The target was a predicted acetyltransferase of the GNAT superfamily, from Nakamurella.

Target sequence: MLWSTTQSHPDAARRTIRDPLRAALSPGCVTIPDMTGSKGEHVIEHLEAQRRFRLSVDGAEAAVLDYLERPGVRDVTHTYADPRFRGTGAASELVQRVFDDTRARGLKIVPSCPYIPVWVSRHPDEKDLIAR

Starting nanobody, numbered sequentially along the chain: QVQLQESGGGLVQPGGSLRLSCAASGRISEDYASSWFRQAPGKEREFVAVAEWSDDSTFYADSVQGRFTVSRDDAKNTVYLQMNSLKPEDTAVYYCAIIPVDYDVGFQTYWGQGTQVTVSA

All structures and binding outcomes here were computed, and none was measured in an experiment.

## Design 1: CDR2 and CDR3

Swapping the nanobody's F59→T and V101→L was predicted to impair binding. In CDR2, F59 had rested against target residues P117, V120, S121, K127 and I130, whereas threonine only grazed S121. In CDR3, leucine gave up valine's packing on target V118 and hardly reached R122. Either loss could have mattered, and the starting design stayed on as the current lead.

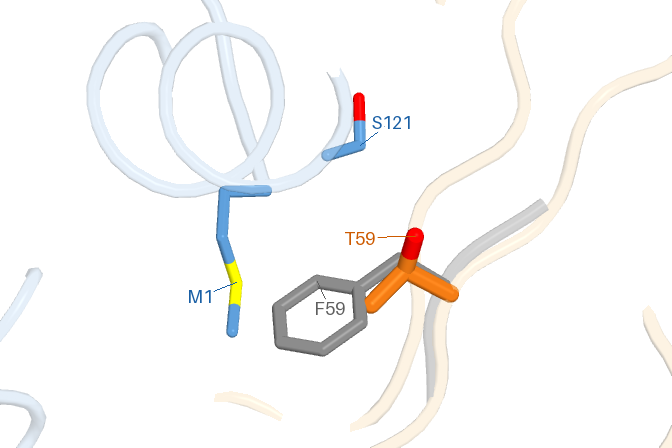
F59→T near target M1 and S121, with the old binder laid onto the new pose, the old side chain gray, the new one orange and target residues blue. Only one of the repeated predictions is pictured each time, with dashes for its possible hydrogen bonds; the text goes by what most predictions agree on, which may be fewer bonds.

## Design 2: Serine and phenylalanine

With F59→S and I99→F, computed binding fell sharply. No reliable pose emerged. Serine probably could not cover the ring's broad patch, and phenylalanine may have crowded the spot where CDR3's I99 had met target P114 and V118.

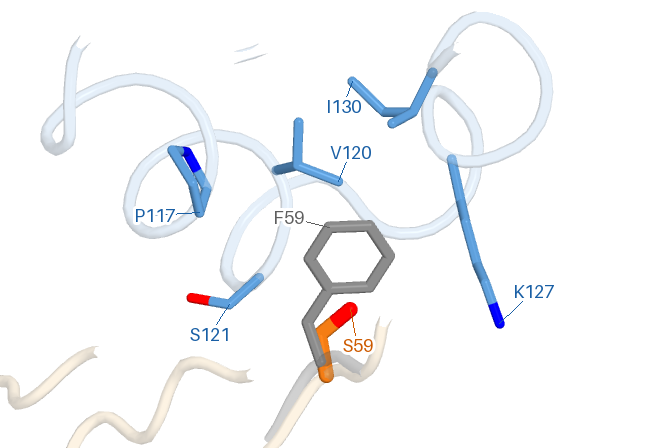
F59→S laid onto the earlier pose, beside target P117, V120, S121, K127 and I130.

## Design 3: Within CDR3

P100→T and Y103→F left predicted binding about the same. The nanobody's Y103 had hydrogen-bonded to the backbone of target T79 and packed against T79, A81, A91 and Y115. Phenylalanine kept none of this, and position 100 had little contact either way. The nanobody's F107 settled onto target Y115, perhaps compensating, but the lead did not change.

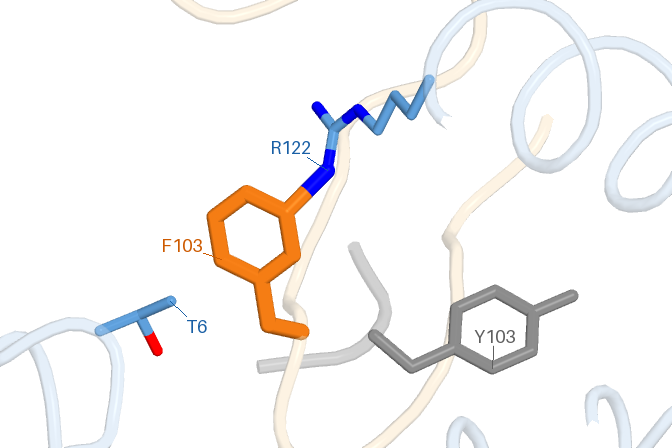
Y103→F near target T6 and R122, with the old binder laid onto the new pose.

## Design 4: A ring and a proline

The design with V50→F and D102→P was a much poorer predicted binder. CDR2's V50 had sat against P117 and V118 in a target helix. Phenylalanine also reached S121, but the pose moved and the nanobody's A33 and V101 both came off target V118. The ring may have been too bulky, or proline may have constrained CDR3, where D102 had made only faint contact.

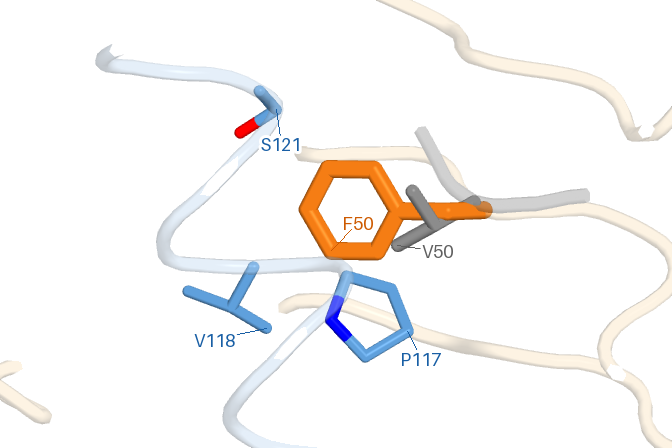
V50→F beside target P117, V118 and S121.

## Design 5: Further along CDR3

Computed binding hardly moved with D104→P and F107→V. The nanobody's D104 had touched target R86 and G87. Proline instead took over the surface Y103 had occupied and formed a backbone hydrogen bond with target A81, while valine lost F107's packing on target A81 and P83. The loop seemed to trade one arrangement for an equivalent one, and the lead stood.

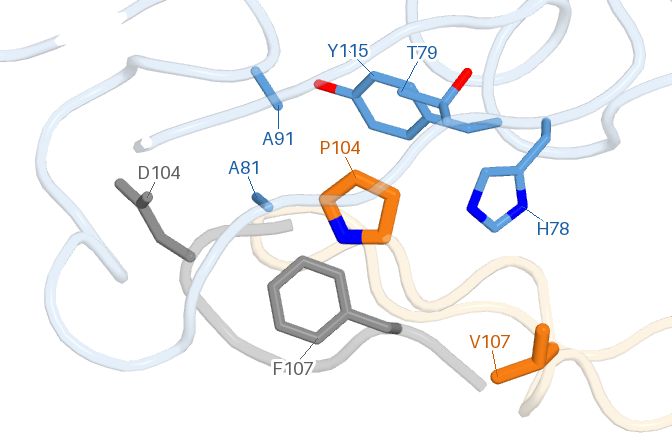
D104→P and F107→V near target H78, T79, A81, A91 and Y115, with the old binder laid onto the new pose.

## Design 6: Moving a glycine

D104→G and G106→S were predicted to improve binding. Glycine surrendered aspartate's hydrogen bond to the backbone of target G87, and serine only brushed target Y115. The nanobody's F107 found target Y80, but V101 lost its packing, so the contacts did not readily explain the gain. This design became the current lead.

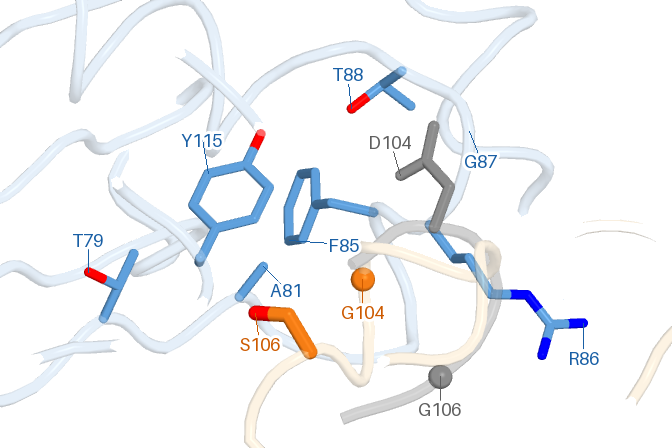
D104→G and G106→S near target T79, A81, R86, G87 and Y115.

## Design 7: Within CDR2

Predicted binding dropped steeply after E52→Q and S57→Y. The nanobody's E52 had formed a salt bridge with target R122, which neutral glutamine could not make. Tyrosine lay against target S121, as serine had, but nearby F59 lost its hold on P117 and S121. Lost charge and added bulk were both plausible causes.

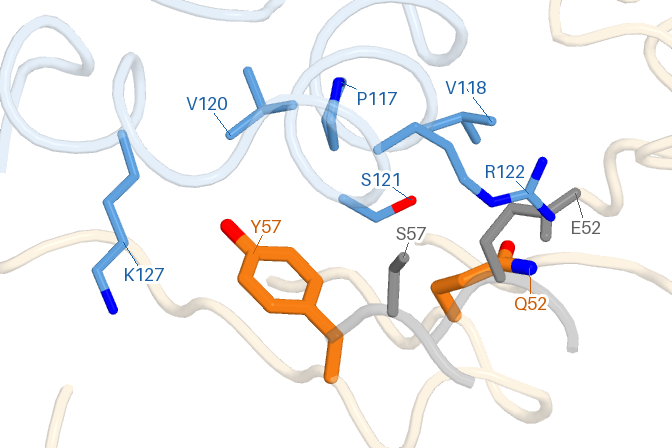
E52→Q and S57→Y near target P117, V118, S121 and R122.

## Design 8: Two phenylalanines

F59→L with F107→M made a poorer predicted binder. Leucine preserved most of the ring's contacts but fell short of target I130. Methionine kept target Y80 and added P83. That pointed tentatively to position 59, where hydrophobicity without the ring's reach may not have been enough.

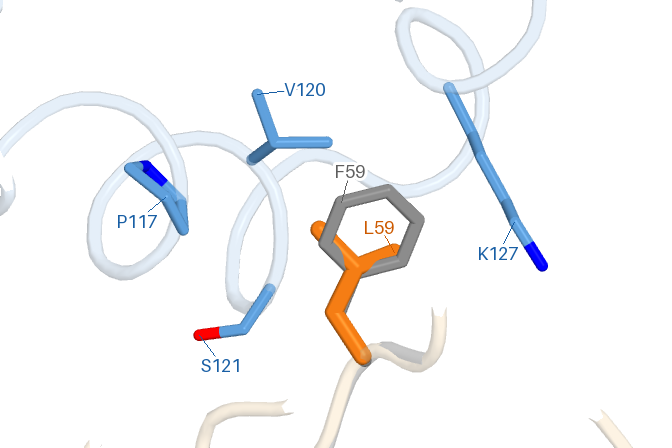
F59→L beside target P117, V120, S121 and K127, with the old binder laid onto the new pose.

## Design 9: Threonine and aspartate

S54→T and G104→D made no real difference to computed binding, and neither was kept. Old and new side chains alike only skimmed the target, at R122 for CDR2's position 54 and around A81 and R86 for position 104. Since aspartate could return, the earlier gain may not have depended on glycine, though the second swap left this uncertain.

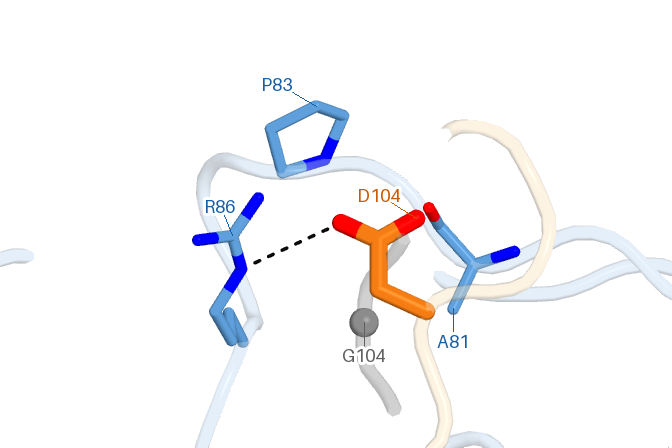
G104→D near target A81, P83 and R86.

## Design 10: Serine and leucine

Together, V50→S and F107→L were predicted to impair binding severely. Serine hydrogen-bonded to the backbone of target P117 but lost V118, and leucine let go of target Y80. New hydrogen bonds from the nanobody's S35 and S54 did not rescue the design, suggesting that polar contacts were a poor substitute for the nonpolar packing.

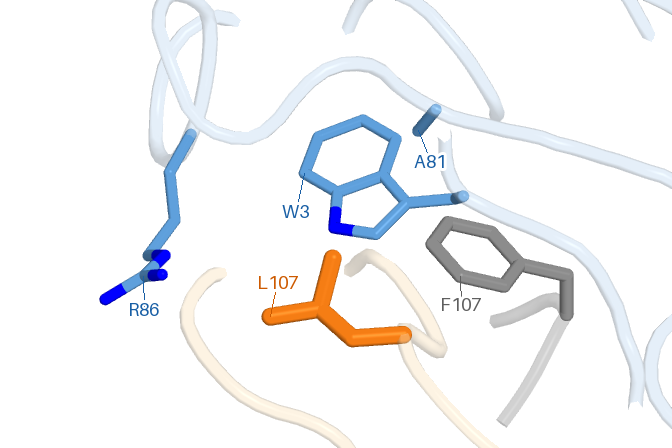
F107→L near target W3, A81 and R86, with the old binder laid onto the new pose.

## Design 11: Glycine and threonine

Computed binding went far down with F59→G and S106→T, and the complex could not be modelled with confidence. The nanobody's S106 had scarcely touched the target, so the likelier cause was removing the whole side chain that covered target P117, V120 and their neighbours.

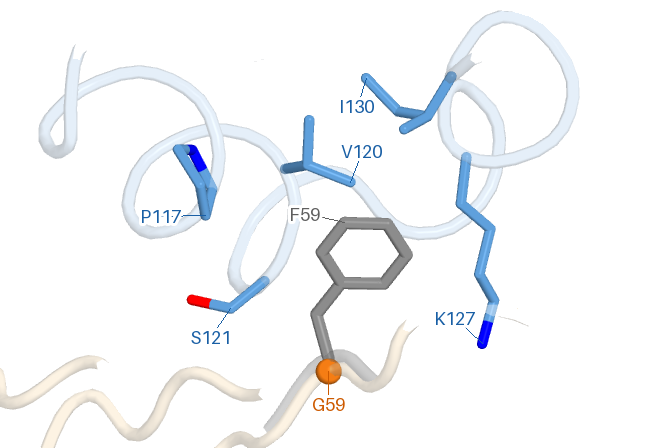
F59→G laid onto the earlier pose, beside target P117, V120, S121, K127 and I130.

## Design 12: Both ends of CDR2

V50→I and F59→P gave a far poorer predicted binder. Again there was no trustworthy pose. Both original residues had packed on target P117. Isoleucine added only a little bulk, whereas proline removed the aromatic ring and restricted the backbone, making it the stronger suspect.

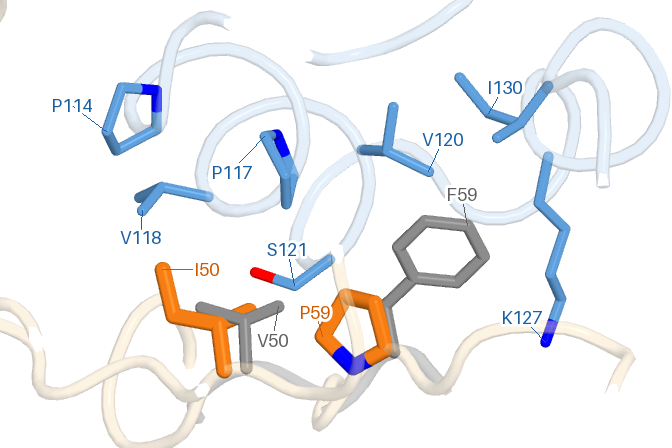
F59→P and V50→I laid onto the earlier pose, near target P114, P117, V118, V120 and I130.

## Design 13: Glycine and leucine

The swaps S54→G and G104→L lowered computed binding. Glycine lost serine's light touch on target R122, while leucine gained packing on R86 and G87 in a target loop. These contacts offered no clear reason for the decline.

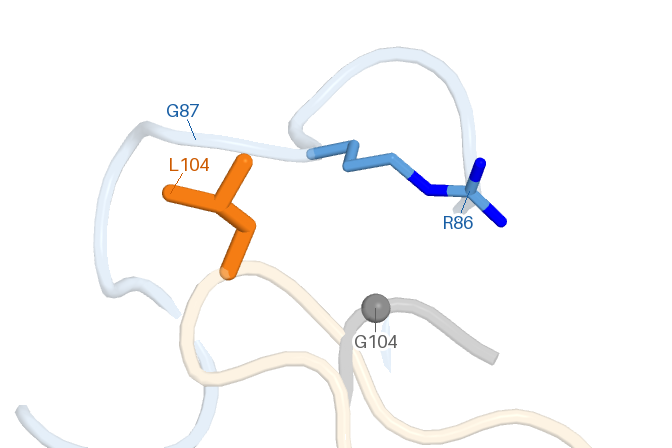
G104→L beside target R86 and G87, with the old binder laid onto the new pose.

## Design 14: Trading acids

Computed binding went up with E52→D and D55→E. The shorter acid at 52 kept the salt bridge to target R122, and the longer one at 55 reached that arginine, where D55 had made no lasting contact. The nanobody's S57 and S106 also gained hydrogen bonds, to target S121 and the T79 backbone respectively. The pair probably fitted around the positive charge better, and both swaps entered the current lead.

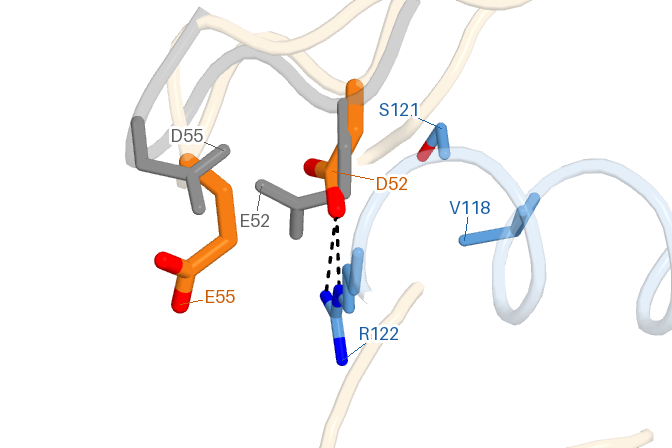
E52→D and D55→E near target V118, S121 and R122.

## Design 15: Neighbours in CDR3

S106→L and F107→Y yielded an equally good predicted binder. Leucine could not keep serine's hydrogen bond to target T79, and tyrosine lay on target W3 rather than on P83 and R86, where F107 had been. This stretch again appeared adaptable, and the lead was unchanged.

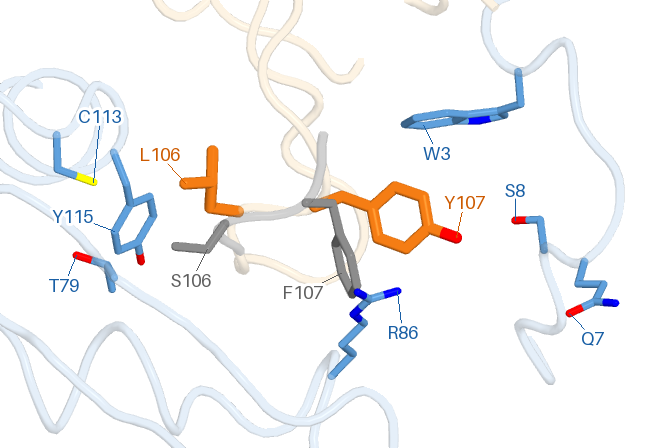
F107→Y and S106→L near target W3, T79, R86 and C113, with the old binder laid onto the new pose.

## Design 16: Smaller side chains

I99→V with Y103→G produced a better predicted binder. Valine packed on target P114 and V118, whereas isoleucine in the lead had reached only P114. Glycine gave up tyrosine's contact with target R86 but formed a backbone-to-backbone hydrogen bond with A81, on a target strand. Less bulk may have let CDR3 sit closer, although the nanobody's S106 lost its hydrogen bond. This became the current lead.

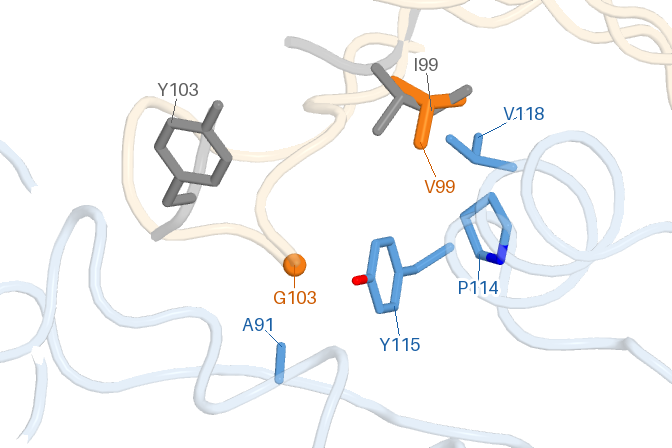
Y103→G and I99→V near target A91, P114, Y115 and V118.

## Design 17: Glutamate and glycine

S57→E and D102→G were predicted to impair binding. Glutamate still touched target S121 but lacked serine's hydrogen bond to it. Glycine lost D102's faint contacts, and the nanobody's V105 came off target A81. Either the missing bond or a looser CDR3 could have been responsible.

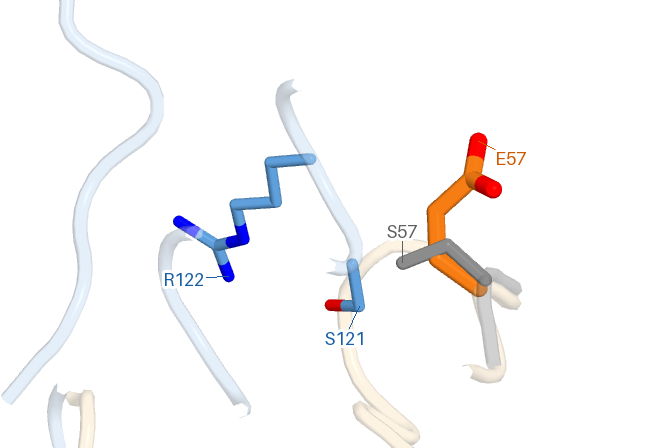
S57→E beside target S121 and R122.

## What this target wants

Design 16 was the best overall, a far better predicted binder than the start, with a confidently modelled interface. It carried E52→D, D55→E, I99→V, Y103→G, D104→G and G106→S.

Final sequence: QVQLQESGGGLVQPGGSLRLSCAASGRISEDYASSWFRQAPGKEREFVAVADWSEDSTFYADSVQGRFTVSRDDAKNTVYLQMNSLKPEDTAVYYCAIVPVDGGVSFQTYWGQGTQVTVSA

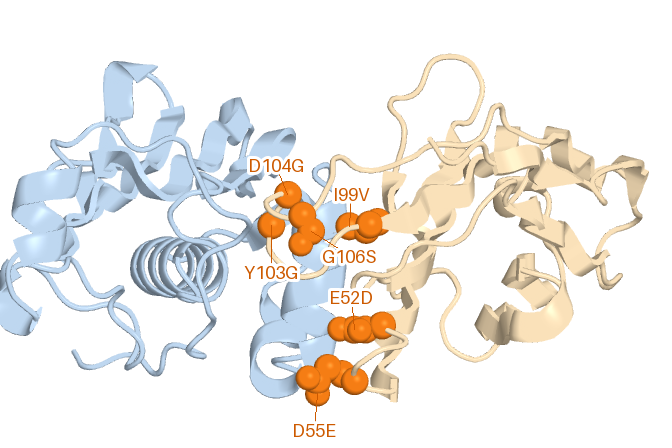
The final complex, with the target pale blue, the binder pale orange and side chains that differ from the start as orange spheres.

Because swaps always came in pairs, the lessons for single positions are inferences. The predictions favored nonpolar cover over target P114, P117, V118 and V120. On the nanobody, that meant phenylalanine at 59 and compact valines at 50, 99 and 101, supported by framework residues F37, F47 and W111, which were never varied. Every design that replaced F59 or V50 had poorer predicted binding.

Beside that patch, the predictions favored the nanobody's acidic D52 and E55 around target R122, with small hydrogen-bonding serines at 54 and 57 facing R122 and S121. CDR3 positions 103, 104, 106 and 107 were more tolerant, and the best design used glycine at 103 to meet the backbone of target A81.

The changes to avoid, going by the predictions, were losing the ring at 59, making 50 bulkier or polar, neutralizing 52 and enlarging 57.